Researcher: How does an antibody grip a surface where nonpolar side chains lie among charges and exposed strand backbone? The site is on the ATP synthase epsilon chain of Coxiella burnetii.

Target: MAKTMQLEIVSAEAAIFSGKVEMIVVTGGMGELGIYPGHRQLLTSLKPGQIKAILEGGKEEVFYMSGGMLEVQPEIVTILADTALRAVDLDEAAAISAKEEAERRLAKQKAGIEYSKAMTELAEAAAQLRAIQMLRKSAKKH

Starting Fv: VH: QVQLVQSGAEVKKPGASVKVSCKAFGYTLTGYLIHWVRQAPGQGLEWVGWILTFRDMRNYAQKFQGRVTMTRDTSISTAYMELSRLRSDDTAVYYCARARLSNQAMDIWGQGTMVTVSS VL: DIQMTQSPSSVSASVGDRVTIACRASESVDDFLNWYQQRPGKAPQLLIYAASTLRSGVPSRFSGSGSGTDFTLTINSLQPEDFATYYCQQSYIMPFTFGGGTKLEIK

Modelled complex:
Amino acid sequence: MAKTMQLEIVSAEAAIFSGKVEMIVVTGGMGELGIYPGHRQLLTSLKPGQIKAILEGGKEEVFYMSGGMLEVQPEIVTILADTALRAVDLDEAAAISAKEEAERRLAKQKAGIEYSKAMTELAEAAAQLRAIQMLRKSAKKH
Amino acid sequence: QVQLVQSGAEVKKPGASVKVSCKAFGYTLTGYLIHWVRQAPGQGLEWVGWILTFRDMRNYAQKFQGRVTMTRDTSISTAYMELSRLRSDDTAVYYCARARLSNQAMDIWGQGTMVTVSS
Amino acid sequence: DIQMTQSPSSVSASVGDRVTIACRASESVDDFLNWYQQRPGKAPQLLIYAASTLRSGVPSRFSGSGSGTDFTLTINSLQPEDFATYYCQQSYIMPFTFGGGTKLEIK
């Protein structure tokens, strides 16, 4: 019987996921971070990225988050984000458009508030597209 | 205008408690975290802890665990920090500051509340 | 806990000078590094977050760089109003620790 832990994914406006998982992979910042039941306590910030969860029974779920915090306890992992969505709910055309718009603004701006906004928007759109691609890879294995 | 307004200065005796309020204006409290940071006279900044405003979650620096309680009342857009069993080395200016979850950058600070602990 | 070490602890400089302040983390904080300015008798103010992103309204003479463990704040063409104490802070792993501060004095 595989060990499980509770996963909670919550934004300021909604609970996005609550359930038992065998593990998660959080991608963002300095690469991938794998979390398993019994993992050491950790409370850390995350950049915009994707989450792959292996649910109890082996089914995979993929999520996007805008950035936020990861709290790891031995039996529960909590992800707190300003915005989080299931990857199935992401709009690929909108994410491509947002990425292209951010790239256009970065070509014109070299610093300041508008540059910072464009960098954030690019990071968010790129993370959404990576989550969509991860979902497709998961679907191909089935 | 976005701002955080804190309660006034307090003079306390050792062993007492103090509760500092932090009222938000010009934005919705529940969309941000509130951090508490203190600064002893002539010293640097020290992080005390944070409270989420939309869930019942909080985290305190280890040295304050067991003596500090952070709460909020979203109906009046106010966050609170209570520090108990005060000692003379708790004398400091206590600041509240807001931050978003995604970057934890404290972009708006309260004016500070001087808490003096003396007999 | 992640230790944040600032250097120098103080610096004296003239208007128009270029000043660089260093901040070193005891372990990687990625780019979760913020810079604050505190003028005497005032609350701190955010200058830079995410290592290099200027807050809206901060003059372009301020810049931040670095990632991982080594970070710098640079002030180009120092102005009289830049007299203050500067603090770095990591916001990667709790507790979110501050550097000891760098006091900038204008000659």
């Amino acid at each position: 019987m595989a060990k499980t832990m509770q996963l909670e994914i919550v934004s300021a406006e909604a609970a996005i996921f609550s359930g038992k998982v065998e593990m998660i992979v959080v991608t963002g910042g300095m690469g991938e971070l794998g979390i398993y039941p019994g993992h050491r306590q950790l409370l850390t910030s995350l950049k915009p990225g994707q989450i792959k969860a292996i649910l109890e029974g082996g089914k995979e779920e993929v999520f996007y988050m805008s950035g936020g915090m990861l709290e790891v306890q031995p039996e529960i992992v909590t992800i707190l984000a300003d915005t989080a969505l299931r990857a199935v709910d992401l709009d690929e055309a909108a994410a491509i458009s947002a990425k292209e718009e951010a790239e256009r603004r970065l070509a014109k701006q070299k610093a300041g508030i508008e540059y910072s906004k464009a960098m954030t928007e690019l990071a968010e759109a790129a993370a959404q597209l990576r989550a969509i691609q991860m979902l497709r890879k998961s679907a191909k294995k089935h | 205008q976005v701002q955080l307004v804190q309660s006034g200065a307090e003079v306390k005796k050792p062993g007492a408690s103090v509760k500092v309020s932090c009222k938000a204006f010009g934005y919705t409290l529940t969309g941000y975290l509130i951090h508490w940071v203190r600064q002893a006279p002539g010293q640097g900044l020290e992080w005390v802890g944070w409270i989420l405003t939309f869930r019942d979650m909080r985290n305190y620096a280890q040295k304050f665990q067991g003596r500090v309680t952070m709460t909020r009342d979203t109906s009046i857009s106010t966050a609170y920090m209570e520090l108990s069993r005060l000692r003379s080395d708790d004398t400091a200016v206590y600041y509240c500051a807001r931050a978003r979850l995604s970057n934890q950058a404290m972009d708006i600070w309260g004016q500070g509340t001087m808490v003096t602990v003396s007999s | 806990d992640i230790q944040m070490t600032q250097s120098p602890s103080s610096v004296s400089a003239s208007v128009g000078d270029r000043v660089t302040i260093a901040c070193r983390a005891s372990e990687s904080v990625d780019d979760f590094l913020n810079w604050y300015q505190q003028r005497p008798g005032k609350a701190p103010q955010l200058l830079i977050y995410a290592a290099s992103t200027l807050r809206s309204g901060v003059p372009s003479r301020f810049s931040g760089s670095g990632s991982g463990t080594d970070f710098t704040l640079t002030i180009n063409s120092l102005q009289p109003e830049d007299f203050a104490t500067y603090y770095c802070q990591q916001s990667y792993i709790m507790p979110f620790t501050f550097g000891g501060g760098t006091k900038l004095e204008i000659k």

Modeller: It has to cover the nonpolar patches while offering partners to the polar groups it buries. All structures and binding outcomes here are computed, not measured. Numbering is sequential along each chain; antibody residues carry VH or VL, and the rest are the target's.

Initially, VH covers Val10 to Ala12, Met69 and Leu80, and VH Arg100 pairs with Asp82. CDR-L3 hydrogen-bonds along Leu43 to Ser45, while CDR-L1 meets Lys47.

Researcher: Does VH F54A + VH M57K + VH L101I + VL T53K weaken or strengthen association?

Modeller: It strengthens predicted association greatly and becomes the parent sequence, the baseline for further mutations. In CDR-H2, VH Ala54 keeps only Ala12 of the ring's contacts, and VH Lys57 adds a salt bridge to Glu71. In CDR-H3, VH Ile101 trades Met69 for Ala12 and Gly68, and its backbone bonds to Asp82. In CDR-L2, VL Lys53 adds a hydrogen bond to Thr120. The new polar pairings may help, but this trial cannot apportion credit.

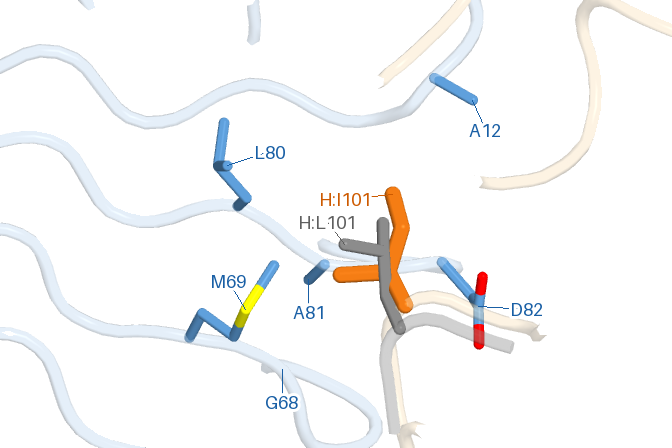
VH L101I near Ala12, Met69, Leu80 and Asp82, with the old side chain gray, the new orange and target residues blue. In every panel, a dashed line is a polar contact in that particular model; the description keeps to bonds found in a majority of the models.

Researcher: Is VL Y92D predicted to bind more strongly?

Modeller: No, it is predicted to bind more weakly and is dropped. This CDR-L3 position keeps its backbone pairing with Ser45 and gains hydrogen bonds to Thr44. These may not repay the cost of stripping water from a carboxylate.

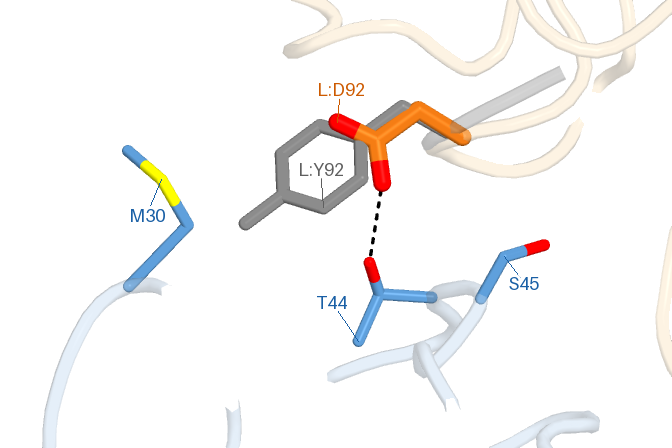
VL Y92D beside Met30, Thr44 and Ser45.

Researcher: Does VH R55I + VH K57R + VH S102T + VL Y49N enhance affinity?

Modeller: No, predicted affinity is diminished, so the parent sequence stays. VH Ile55 touches Val10 but loses arginine's hydrogen bonds to the Ser11 and Ala14 backbone. VH Arg57 retains the Glu71 bridge while shifting from Leu80 to Thr78. VH Thr102 preserves serine's contacts, and framework position VL 49 has no lasting contact either way. No single mutation can be blamed.

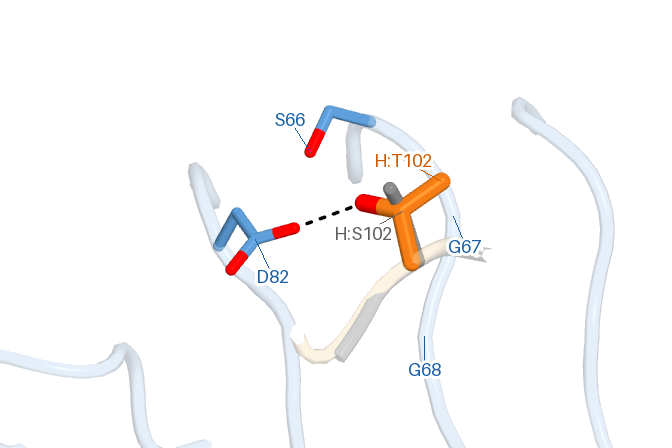
VH S102T beside Gly67 and Asp82.

Researcher: What does VH S102F + VL S28M + VL S56V + VL S91Y do to association?

Modeller: Predicted association hardly moves, and the set is left behind. VH Phe102 loses the hydroxyl's bond to Asp82 but keeps the backbone one, while VL Met28 settles against Met30, previously only grazed. VL Val56 still meets Ile113, and the VL Tyr91 backbone still bonds to Ser45. Gains and losses may cancel.

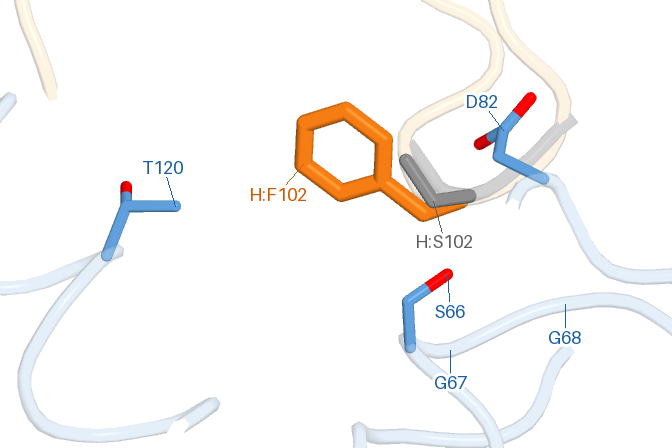
VH S102F near Gly67, Asp82 and Thr120.

Researcher: Is VL F32H expected to bind more strongly?

Modeller: No, it is expected to bind far more weakly and is discarded. In CDR-L1, phenylalanine lies across Ser45, Leu46 and Lys47; histidine reaches only Ser45. A smaller, more polar ring probably covers this stretch poorly.

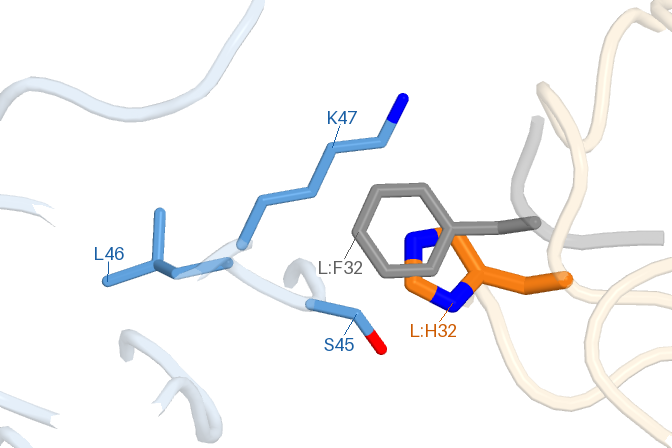
VL F32H against Ser45, Leu46 and Lys47.

Researcher: Does VH G31K show enhanced affinity over the parent sequence?

Modeller: Yes, computed affinity is slightly enhanced, and the mutation is kept. Both residues only brush Ala12 from CDR-H1, so the immediate contacts do not explain it. Attraction to nearby Glu13 is one possibility.

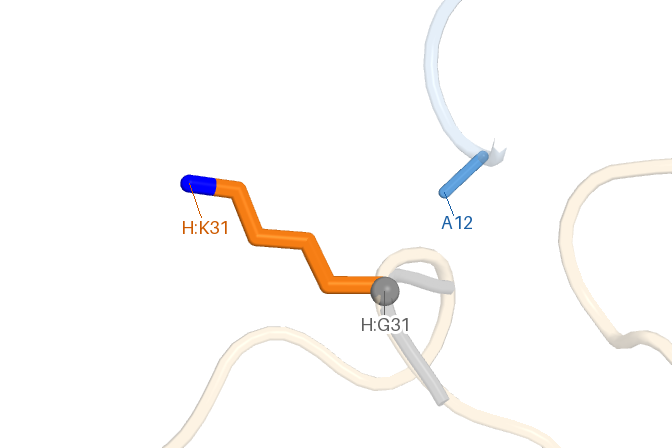
VH G31K near Ala12.

Researcher: Does VL D30S weaken or strengthen association?

Modeller: It slightly strengthens modelled association and joins the parent sequence. In CDR-L1, the salt bridge to Lys47 becomes a hydrogen bond, and serine also bonds to the Gly29 backbone and nestles against Gly29 and Met30. A small neutral group may fit this loop better than a charge.

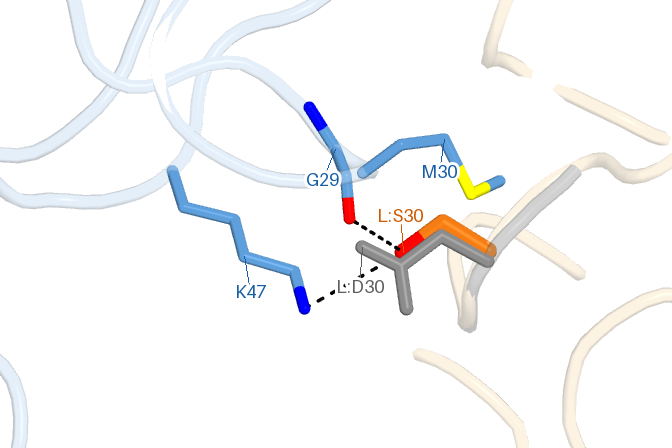
VL D30S with Gly29, Met30 and Lys47.

Researcher: Is VL S56I predicted to bind more strongly?

Modeller: No, the prediction is comparable, so serine stays. Isoleucine turns a glancing CDR-L2 contact with Ile113 into steady packing, perhaps too peripheral to matter.

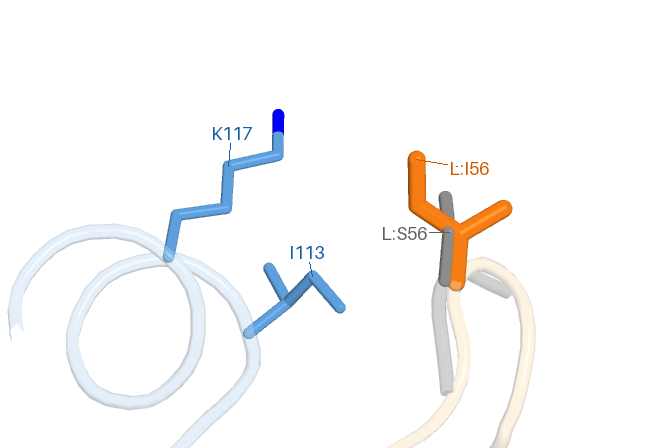
VL S56I near Ile113 and Lys117.

Researcher: Does VL Y92L enhance affinity?

Modeller: No, predicted affinity is comparable, and tyrosine remains. Leucine loses the contact tyrosine now makes with Gly29, but retains Met30 and the backbone bonds to Thr44 and Ser45. Set beside aspartate's result, this suggests that nonpolar bulk matters more than aromaticity.

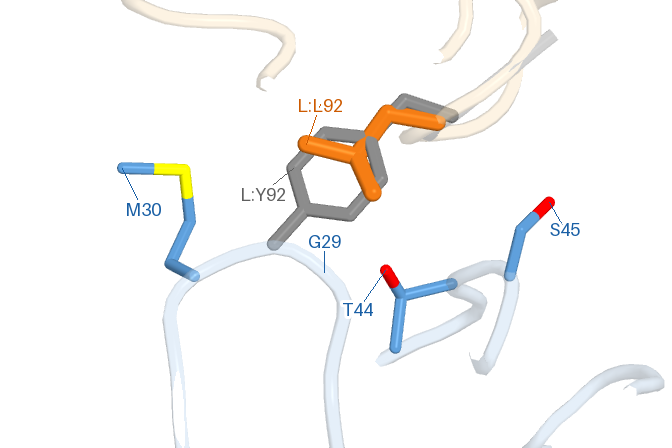
VL Y92L among Gly29, Met30, Thr44 and Ser45.

Researcher: Does VL F32W weaken or strengthen association?

Modeller: It weakens predicted association and is dropped. Tryptophan covers the same residues as phenylalanine, but VL Ser30 loses its bond to Gly29, and VH Lys57 its bridge to Glu71. The larger ring may disturb the surrounding fit.

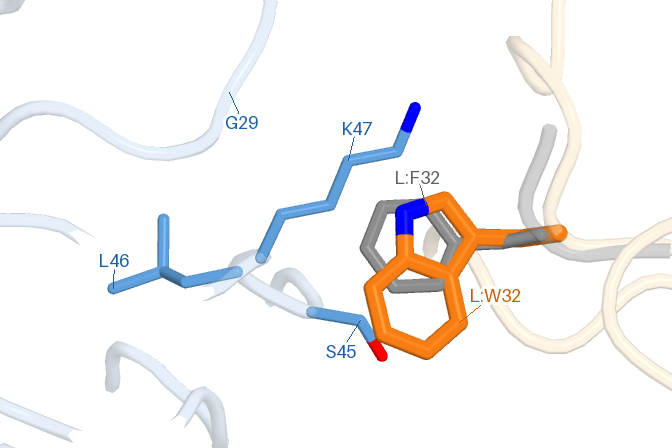
VL F32W with Gly29, Ser45, Leu46 and Lys47.

Researcher: Is the reversion VH I101L expected to bind more strongly?

Modeller: No, expected binding is similar, so isoleucine stays. Leucine regains Met69 in place of Ala12 and Gly68, keeping Leu80, Ala81 and the backbone bond to Asp82. Either isomer seems to suit this nonpolar patch.

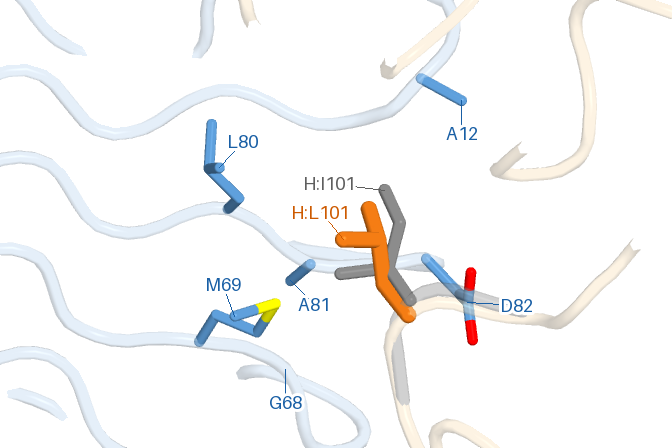
VH I101L among Ala12, Gly68, Met69, Leu80, Ala81 and Asp82.

Researcher: Does VL I93W show enhanced affinity?

Modeller: No, computed affinity is comparable, and it is not adopted. Isoleucine skims Leu43 and Thr44 from CDR-L3, whereas tryptophan rests on Met30 and Thr44. The contacts leave unexplained why fuller packing brings no gain.

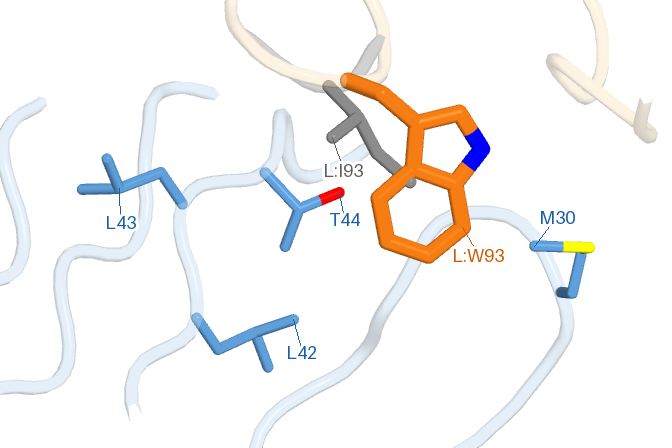
VL I93W near Met30, Leu43 and Thr44.

Researcher: Does VL R55F weaken or strengthen association?

Modeller: It is predicted to do neither, so arginine remains. Both side chains scarcely reach Ile113 from CDR-L2, which probably makes their chemistry unimportant to the interface.

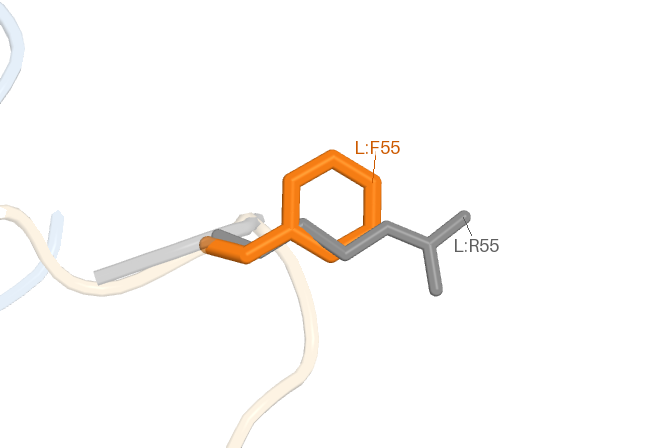
VL R55F, with no target residue close enough to draw.

Researcher: Is the reversion VH K57M predicted to bind more strongly?

Modeller: No, predicted binding is comparable, and lysine stays. Methionine gives up Thr78 and the Glu71 salt bridge but still leans on Leu80. The bridge may only just repay the cost of desolvating its charges.

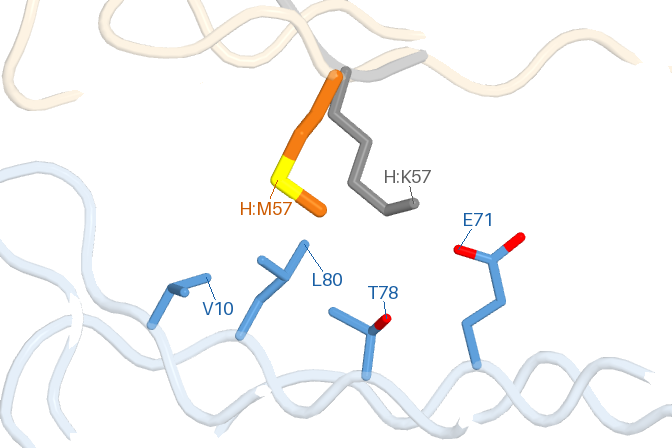
VH K57M near Glu71, Thr78 and Leu80.

Researcher: Which design comes out best overall?

Modeller: The one carrying VH G31K + VH F54A + VH M57K + VH L101I + VL D30S + VL T53K, predicted to bind far better than the start. Its interface is confidently modelled and shows VH Lys31 in a salt bridge with Glu13.

Final Fv: VH: QVQLVQSGAEVKKPGASVKVSCKAFGYTLTKYLIHWVRQAPGQGLEWVGWILTARDKRNYAQKFQGRVTMTRDTSISTAYMELSRLRSDDTAVYYCARARISNQAMDIWGQGTMVTVSS VL: DIQMTQSPSSVSASVGDRVTIACRASESVSDFLNWYQQRPGKAPQLLIYAASKLRSGVPSRFSGSGSGTDFTLTINSLQPEDFATYYCQQSYIMPFTFGGGTKLEIK

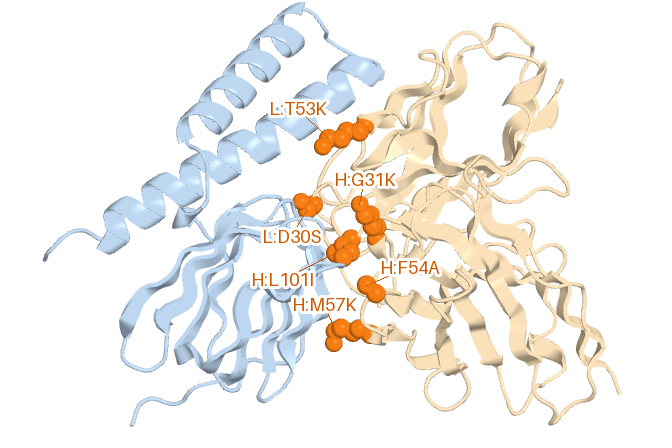
The final complex, with the target pale blue, the binder pale orange and side chains that differ from the start as orange spheres.

Researcher: What does this target want from a binder?

Modeller: The predictions favor phenylalanine at VL 32 over Ser45 to Lys47, beside a CDR-L3 backbone paired with the target strand. They favor tyrosine or leucine at VL 92 and, slightly, serine at VL 30 and lysine at VH 31. Around Leu80, isoleucine or leucine serves at VH 101, and lysine or methionine at VH 57. Alanine at VH 54 and lysine at VL 53 are worth retaining, although neither is tested alone. VH Trp50 on Met69 and VH Arg100 and VH Ser102 on Asp82 also line the modelled interface, their individual worth unknown.

The predictions argue against histidine or tryptophan at VL 32 and aspartate at VL 92, and offer no clear reward for extra hydrophobic bulk at VL 55, VL 56 or VL 93.